Q: The target is the MRG domain of chromatin modification-related protein EAF3 from Kluyveromyces lactis.

Target sequence: SHPKIHIKVPISLRSVLVDDWENVTKDRKLVQLPSERPIEHILSQFYADTSNSTSSVVEQAQLSEFLQGIKLYFNLSLGKLLLYRLERIQYAELLKAHSEKQYTEIYGIIHLLRLVTLLPEMMESSNVDDQTAKILVKQCDILLEWIAINIARKNFPVDPYINTSSQYEGVAL

Starting nanobody, numbered sequentially along the chain: QLQLVESGGGLVQAGGSMRLSCAASRNIEFEVMGWHRQAPGKQRELVAKILGDETTYADSVKGRFTISRDNTKNTVYLQMNSLKVEDTAVYYCAAGFFLSTFTYWGQGTQVTVSS

Folding the sequences together gives this model.
């Protein structure tokens, strides 16, 4: 059996993810996209805030590699792993409308949170070694705490959920 | 547990081409896959890596080598063109996750380029 890998998800972010699930699967709402604060901008701000407090060359390199990994894995996994059924049509339309952009330039904090909370399962499936897992868990914990603080301080716009039309629901569901 | 098996190596004349294959024992869609090589008396070096559609190449092989993958066959390829005697090495397939730390390795396949 594989060791269980756990990331510390702050209570406030767990509530965000529960509300997200309810908005999309029960209330038939979608996050308004493109995001006013795309993942690219969120991660750049996180890097700026965090690199000032860490300072060492090694720690900055690890942080940079982690954030590049987040971007690459978000773009790789979004269409296969991070979407509810209602979101599939929206995803297809965005792909056509913004073919020149990476998904990290279109999606925001909500979908980023879905990726980060899925990472333990992905690490377990890939049989990630203990040292790499500890590094990734620590970096995810720091990112999630930073996100929770910035949401509480209202430091980034949170994209609203919008109602879907009956026509959209009829095709998507 | 992931197992990697290389094939396709052998003897080739300089200027020739060769294609290496790496069969994985399970789905590799979310793995960082790479080819490394080790020439006699030298340290192992990264040749190419791929994650999704993102590829990276060592400067010494850019324009001559192409890494690709077929996720339906759980296989990674290294197409090697315009081979040079300096490309002579044991070529290893490797896999990792998220960070570019490769944790799974194949047994290697010998590529010998004769002049």
């Amino acid at each position: 059996s594989h060791p269980k890998i756990h990331i510390k998800v702050p209570i406030s972010l767990r509530s965000v993810l529960v509300d997200d699930w309810e908005n999309v699967t029960k209330d038939r709402k979608l996050v308004q996209l493109p995001s006013e604060r795309p993942i690219e901008h969120i991660l750049s701000q996180f890097y700026a805030d965090t690199s000032n407090s860490t300072s060492s060359v090694v720690e900055q390199a690890q942080l940079s590699e982690f954030l590049q990994g987040i971007k690459l894995y978000f773009n790789l996994s979004l269409g296969k792993l991070l979407l509810y059924r209602l979101e599939r049509i929206q995803y297809a339309e965005l792909l056509k409308a913004h073919s020149e952009k990476q998904y990290t330039e279109i999606y925001g904090i909500i979908h980023l949170l879905r990726l980060v909370t899925l990472l333990p399962e992905m690490m377990e499936s890939s049989n990630v070694d203990d040292q790499t897992a500890k590094i990734l868990v620590k970096q995810c914990d720091i990112l999630l705490e930073w996100i929770a603080i910035n949401i509480a301080r209202k430091n980034f716009p949170v994209d609203p959920y919008i109602n879907t039309s009956s026509q959209y629901e009829g095709v998507a569901l | 547990q992931l197992q990697l098996v290389e094939s396709g190596g052998g003897l080739v004349q300089a200027g020739g081409s060769m294609r290496l294959s790496c069969a994985a024992s399970r789905n590799i869609e979310f793995e960082v896959m790479g080819w490394h090589r080790q020439a006699p008396g030298k340290q192992r070096e990264l040749v190419a890596k791929i994650l999704g559609d993102e590829t990276t190449y060592a400067d010494s092989v850019k324009g001559r080598f192409t890494i690709s993958r077929d996720n339906t066959k759980n296989t990674v390829y290294l197409q090697m063109n315009s081979l040079k005697v300096e490309d002579t090495a044991v070529y290893y397939c490797a896999a990792g996750f998220f960070l570019s730390t490769f944790t799974y390795w194949g047994q290697g396949t010998q590529v010998t380029v004769s002049s």

A: All structures and binding outcomes here are computed predictions, not measurements.

Q: What does Phe97Trp, in the binder's CDR3, do to binding?

A: It greatly weakens predicted binding. Phe97 nestles against the target's Tyr73, Met122, Met123, Ser126, Val128 and Leu136, a mostly hydrophobic patch suited to an aromatic ring. With tryptophan, no reliable binding arrangement emerges, perhaps because the larger ring cannot fit in this setting. The starting design stays.

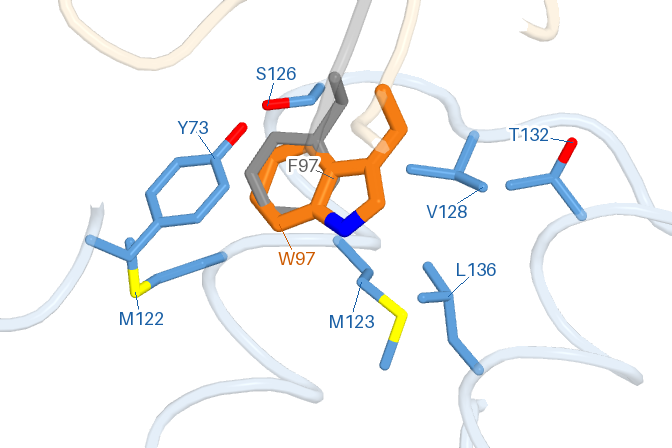
Phe97Trp beside target Tyr73, Met122, Met123 and Leu136, with the old side chain gray, the new one orange and target residues blue. These views use one predicted model apiece and draw its polar contacts as dashes; the text counts only contacts that most of the models share.

Q: Is it true that Glu31Leu in CDR1, Glu54Tyr in CDR2, and Gly96Lys and Thr103Ser in CDR3 would together leave binding unaffected?

A: No, predicted binding drops sharply. Originally, Glu31 hydrogen-bonds to target Ser126, Glu54 rests on target Leu72, Thr103 meets target Asp129, and Gly96 makes no consistent contact. The variant cannot be placed with confidence and is discarded, with no single substitution identifiable as the cause.

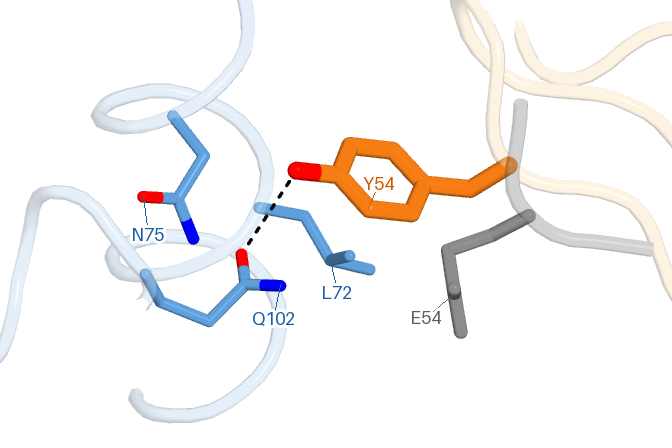
Glu54Tyr with target Leu72, Asn75 and Gln102.

Q: Is Glu54Asp alone likely to hurt the interaction?

A: No, the modelled interaction stays about the same. The shorter acid still reaches target Leu72, suggesting that glutamate's extra length is dispensable here. The starting design remains the best so far.

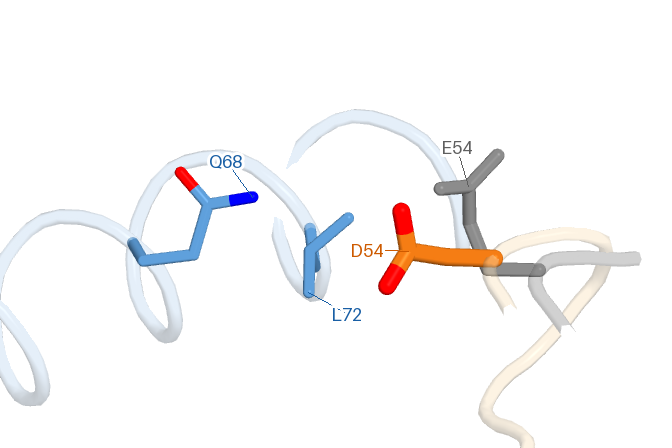
Glu54Asp with target Gln68 and Leu72.

Q: Tell me whether Glu29Tyr, in CDR1, leaves binding better or worse.

A: Better, by prediction. Glu29 forms a salt bridge with target Lys80. Tyrosine gives that up but still lies against Lys80, while also contacting target Leu76 and hydrogen-bonding to its backbone. These gains seem to outweigh both the charge pair and the lost CDR3 contacts with target Asn127 and Asp129. This becomes the best design so far.

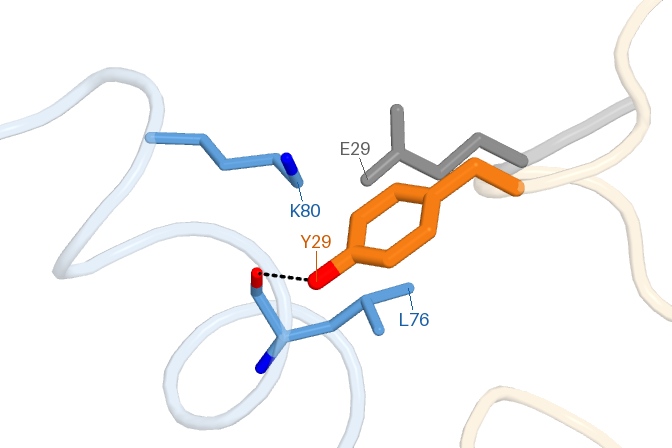
Glu29Tyr with target Leu76 and Lys80.

Q: Does combining Tyr29Phe, Glu31Pro and Val32Ile in CDR1 with Thr103Leu tend to improve or spoil binding?

A: It spoils predicted binding badly, leaving no dependable complex. Beforehand, binder residues 31, 32 and 103 only graze the target. Phenylalanine lacks Tyr29's hydrogen-bonding hydroxyl, and proline may distort the loop, but this variant cannot separate the causes. It is set aside.

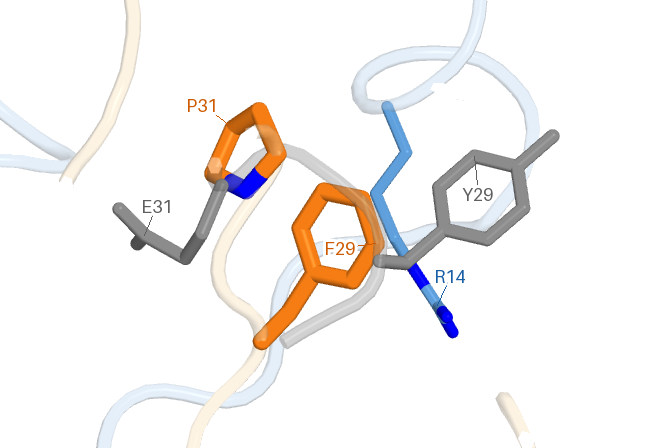
Tyr29Phe and Glu31Pro with target Arg14, the previous binder overlaid on the new pose.

Q: What does Phe30Asn, in CDR1, do to binding?

A: It greatly weakens modelled binding. Phe30 presses against target Leu76, Ser77, Lys80, Leu81 and Met122. Asparagine keeps the backbone hydrogen bond to target Tyr73 but loses all that packing, and the binder's new contacts with target Asn127 do not compensate. The patch apparently needs a large nonpolar group, and Phe30 stays.

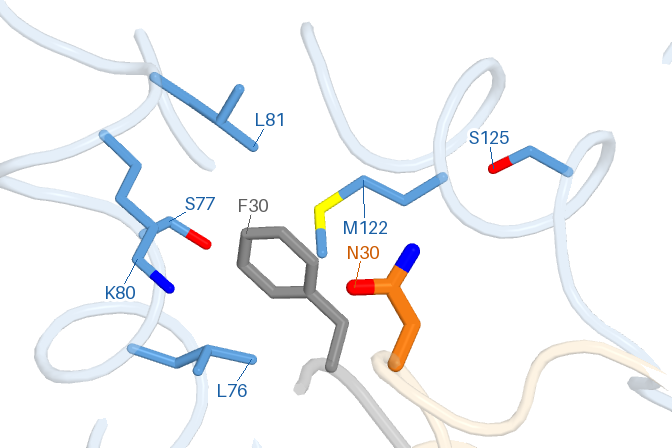
Phe30Asn with target Leu76, Ser77, Lys80, Leu81 and Met122.

Q: Is it true that Leu51Ile, in CDR2, would leave binding unaffected?

A: No, binding is predicted to drop. Leucine reaches target Leu72, Tyr73 and Leu76, whereas isoleucine reaches only Tyr73. Branching closer to the backbone probably covers this helix face less well, despite the equal size. Leu51 is retained.

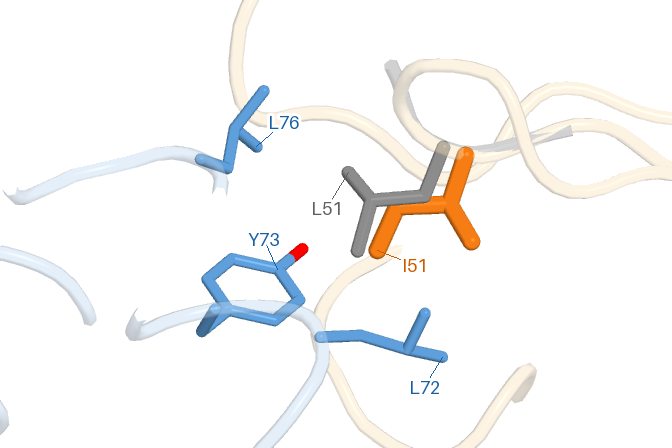
Leu51Ile with target Leu72, Tyr73 and Leu76.

Q: Is Ser100Tyr, in CDR3, likely to hurt the interaction?

A: No, the computed interaction holds roughly steady. Serine hydrogen-bonds to target Glu65 through both backbone and side chain, while tyrosine merely brushes target Glu65 and Leu72. Binder Leu99 gains contact with target Thr132 and Ile135, which may offset the loss. The substitution is not kept.

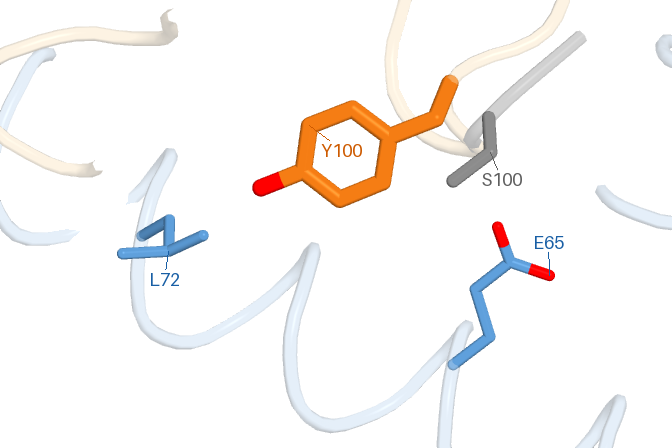
Ser100Tyr with target Glu65 and Leu72.

Q: Tell me whether the neighboring Leu99Phe binds better or worse than the best design so far.

A: Neither; predicted binding looks about equal. Leucine lies against target Glu65, and phenylalanine additionally reaches target Phe66. There seems to be room for a ring but no clear benefit, so Leu99 stays.

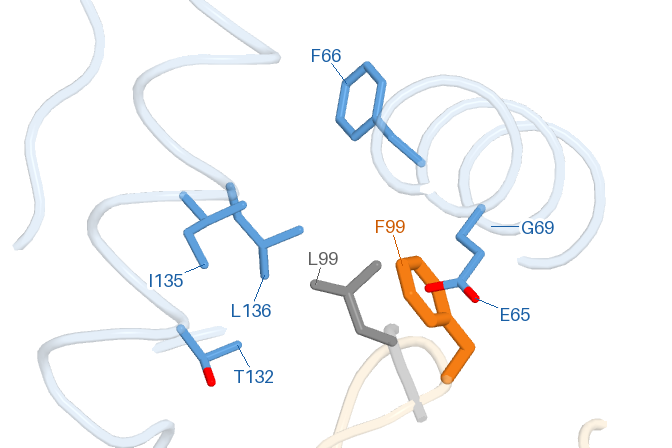
Leu99Phe with target Glu65, Phe66, Ile135 and Leu136.

Q: Does Tyr29Phe by itself tend to improve or spoil binding?

A: It tends to spoil it in the prediction. The ring still contacts target Leu76 and Lys80, but the hydrogen bond to the Leu76 backbone disappears, as does binder Leu51's contact with that residue. This suggests the hydroxyl matters in this design, and Tyr29 is kept.

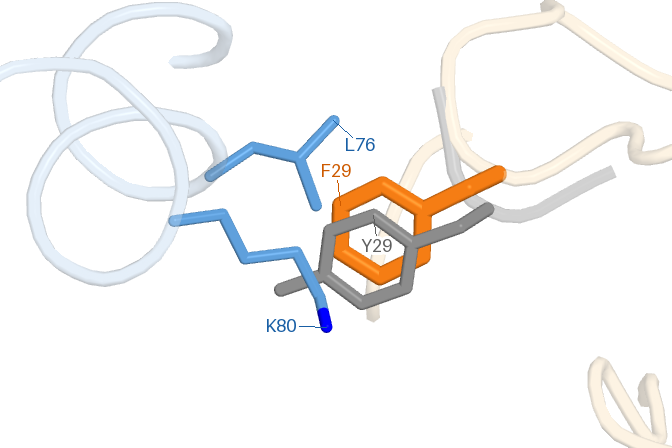
Tyr29Phe with target Leu76 and Lys80.

Q: What do Val32Ile, Thr56Asn, Phe97Trp and Phe102Lys together do to binding?

A: They strengthen predicted binding, giving a new best design so far. Where Val32 only skims target Tyr73, the larger isoleucine settles against it and Leu72. Trp97 keeps phenylalanine's contacts and adds a hydrogen bond to target Ser126. In CDR3, Lys102 meets the oppositely charged target Asp129, whereas Phe102 has no regular partner. Position 56, in CDR2, has none before or after. Meanwhile, Tyr29 loses its hydrogen bond and its contact with target Lys80.

Since Phe97Trp alone fares so poorly in the starting design, its effect probably depends on the surrounding residues. None of the four can be credited individually.

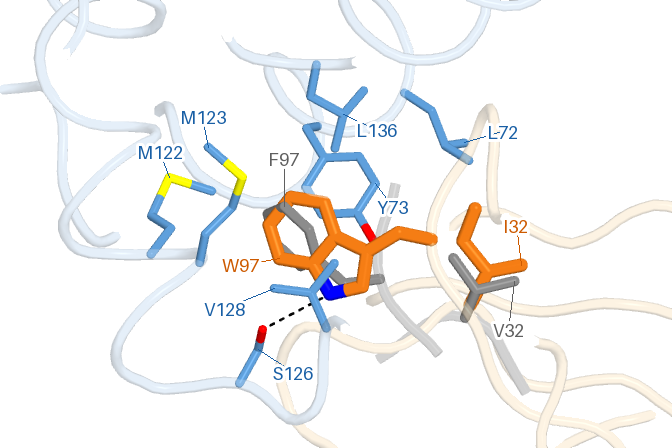
Phe97Trp and Val32Ile with target Leu72, Tyr73, Met122, Met123 and Ser126.

Q: Is it true that adding Thr103Leu would leave binding unaffected?

A: No, predicted binding rises, and the substitution is carried forward. Neither residue touches the target consistently here, and binder Thr101 even loses hydrogen bonds to target Asp129 and Thr132. The contacts do not explain the gain.

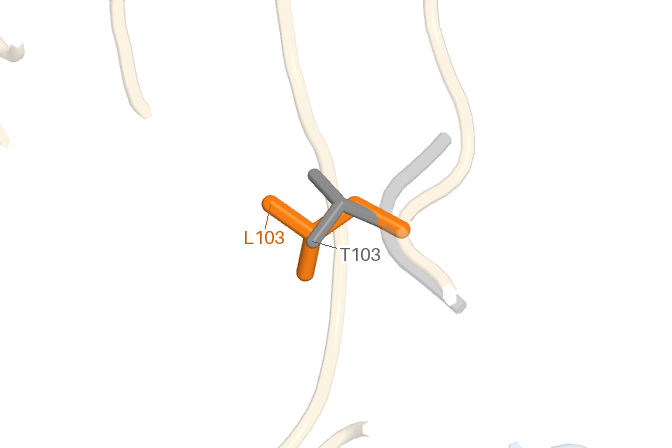
Thr103Leu, with no target residue near enough to be drawn.

Q: Are Glu31Leu, Glu54Asp, Trp97Phe and Lys102Trp together likely to hurt the interaction?

A: Yes, they are predicted to hurt it severely. Hydrogen bonds vanish between Glu31 and target Asn127, Glu54 and target Asn75, and Trp97 and target Ser126. Lys102's light touch on target Asp129 also goes. Phe97 still covers the hydrophobic patch, so the lost polar contacts are a plausible cause, though no single substitution is isolated. The variant is dropped.

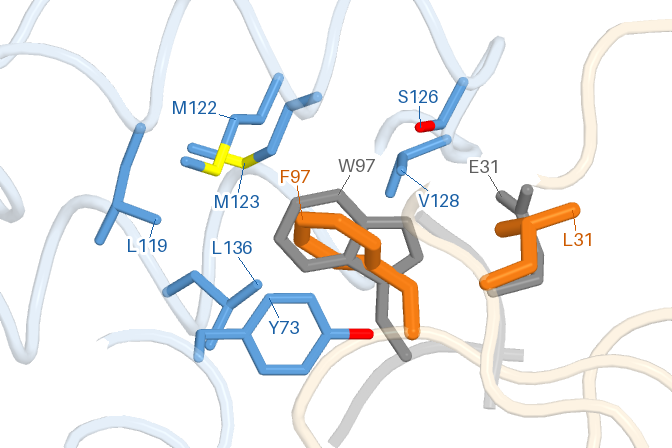
Trp97Phe and Glu31Leu with target Tyr73, Met122, Met123, Ser126 and Val128.

Q: Tell me whether Trp97Val leaves binding better or worse than the best design so far.

A: Far worse, by prediction, with no trustworthy placement on the target. Valine is probably too small to span the patch between target Tyr73, Met123 and Leu136, and its side chain cannot hydrogen-bond to target Ser126. Trp97 stays.

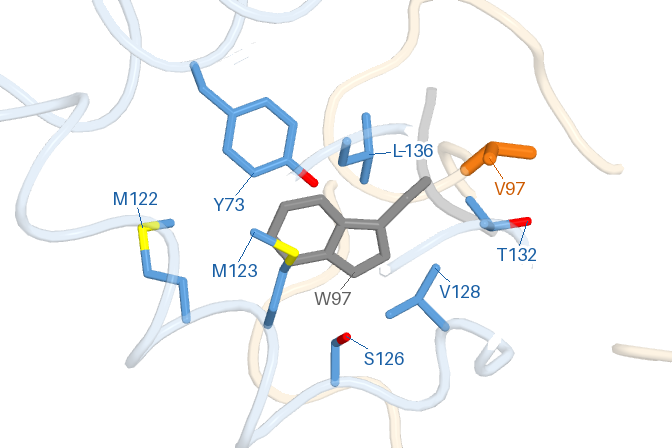
Trp97Val with target Tyr73, Met122, Met123, Ser126 and Leu136.

Q: Which design is best overall?

A: The one carrying Glu29Tyr, Val32Ile, Thr56Asn, Phe97Trp, Phe102Lys and Thr103Leu. It is predicted to bind far better than the starting design, with a confidently modelled interface.

Final sequence: QLQLVESGGGLVQAGGSMRLSCAASRNIYFEIMGWHRQAPGKQRELVAKILGDETNYADSVKGRFTISRDNTKNTVYLQMNSLKVEDTAVYYCAAGWFLSTKLYWGQGTQVTVSS

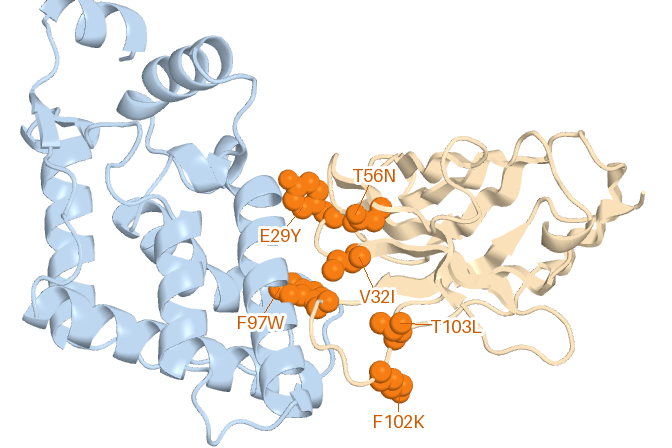
The final complex, with the target pale blue, the binder pale orange and side chains that differ from the start as orange spheres.

Q: What does this target want from a binder?

A: The predictions favor large hydrophobic side chains around target Tyr73. Binder Phe30 covers target Leu76, Leu81 and Met122, while binder Leu51 and Ile32 cover target Leu72 and Tyr73. Position 97 favors an aromatic ring against target Met122, Met123 and Leu136, with tryptophan succeeding only alongside other substitutions. Binder Phe98, never varied, sits against target Phe66, Ile70 and Tyr73.

Around that core, tyrosine is favored at binder position 29 over glutamate or phenylalanine, and leucine at 103 helps for reasons that remain unclear. The hydrogen bonds from Glu31 to target Asn127 and from Glu54 to target Asn75 look worth keeping, although that evidence comes from combined substitutions. Binder positions 99 and 100 tolerate the aromatic rings tried, without benefit.

The predictions disfavor a small polar residue at 30, isoleucine at 51 and valine at 97, and they caution against assuming that a substitution behaves alike in every design.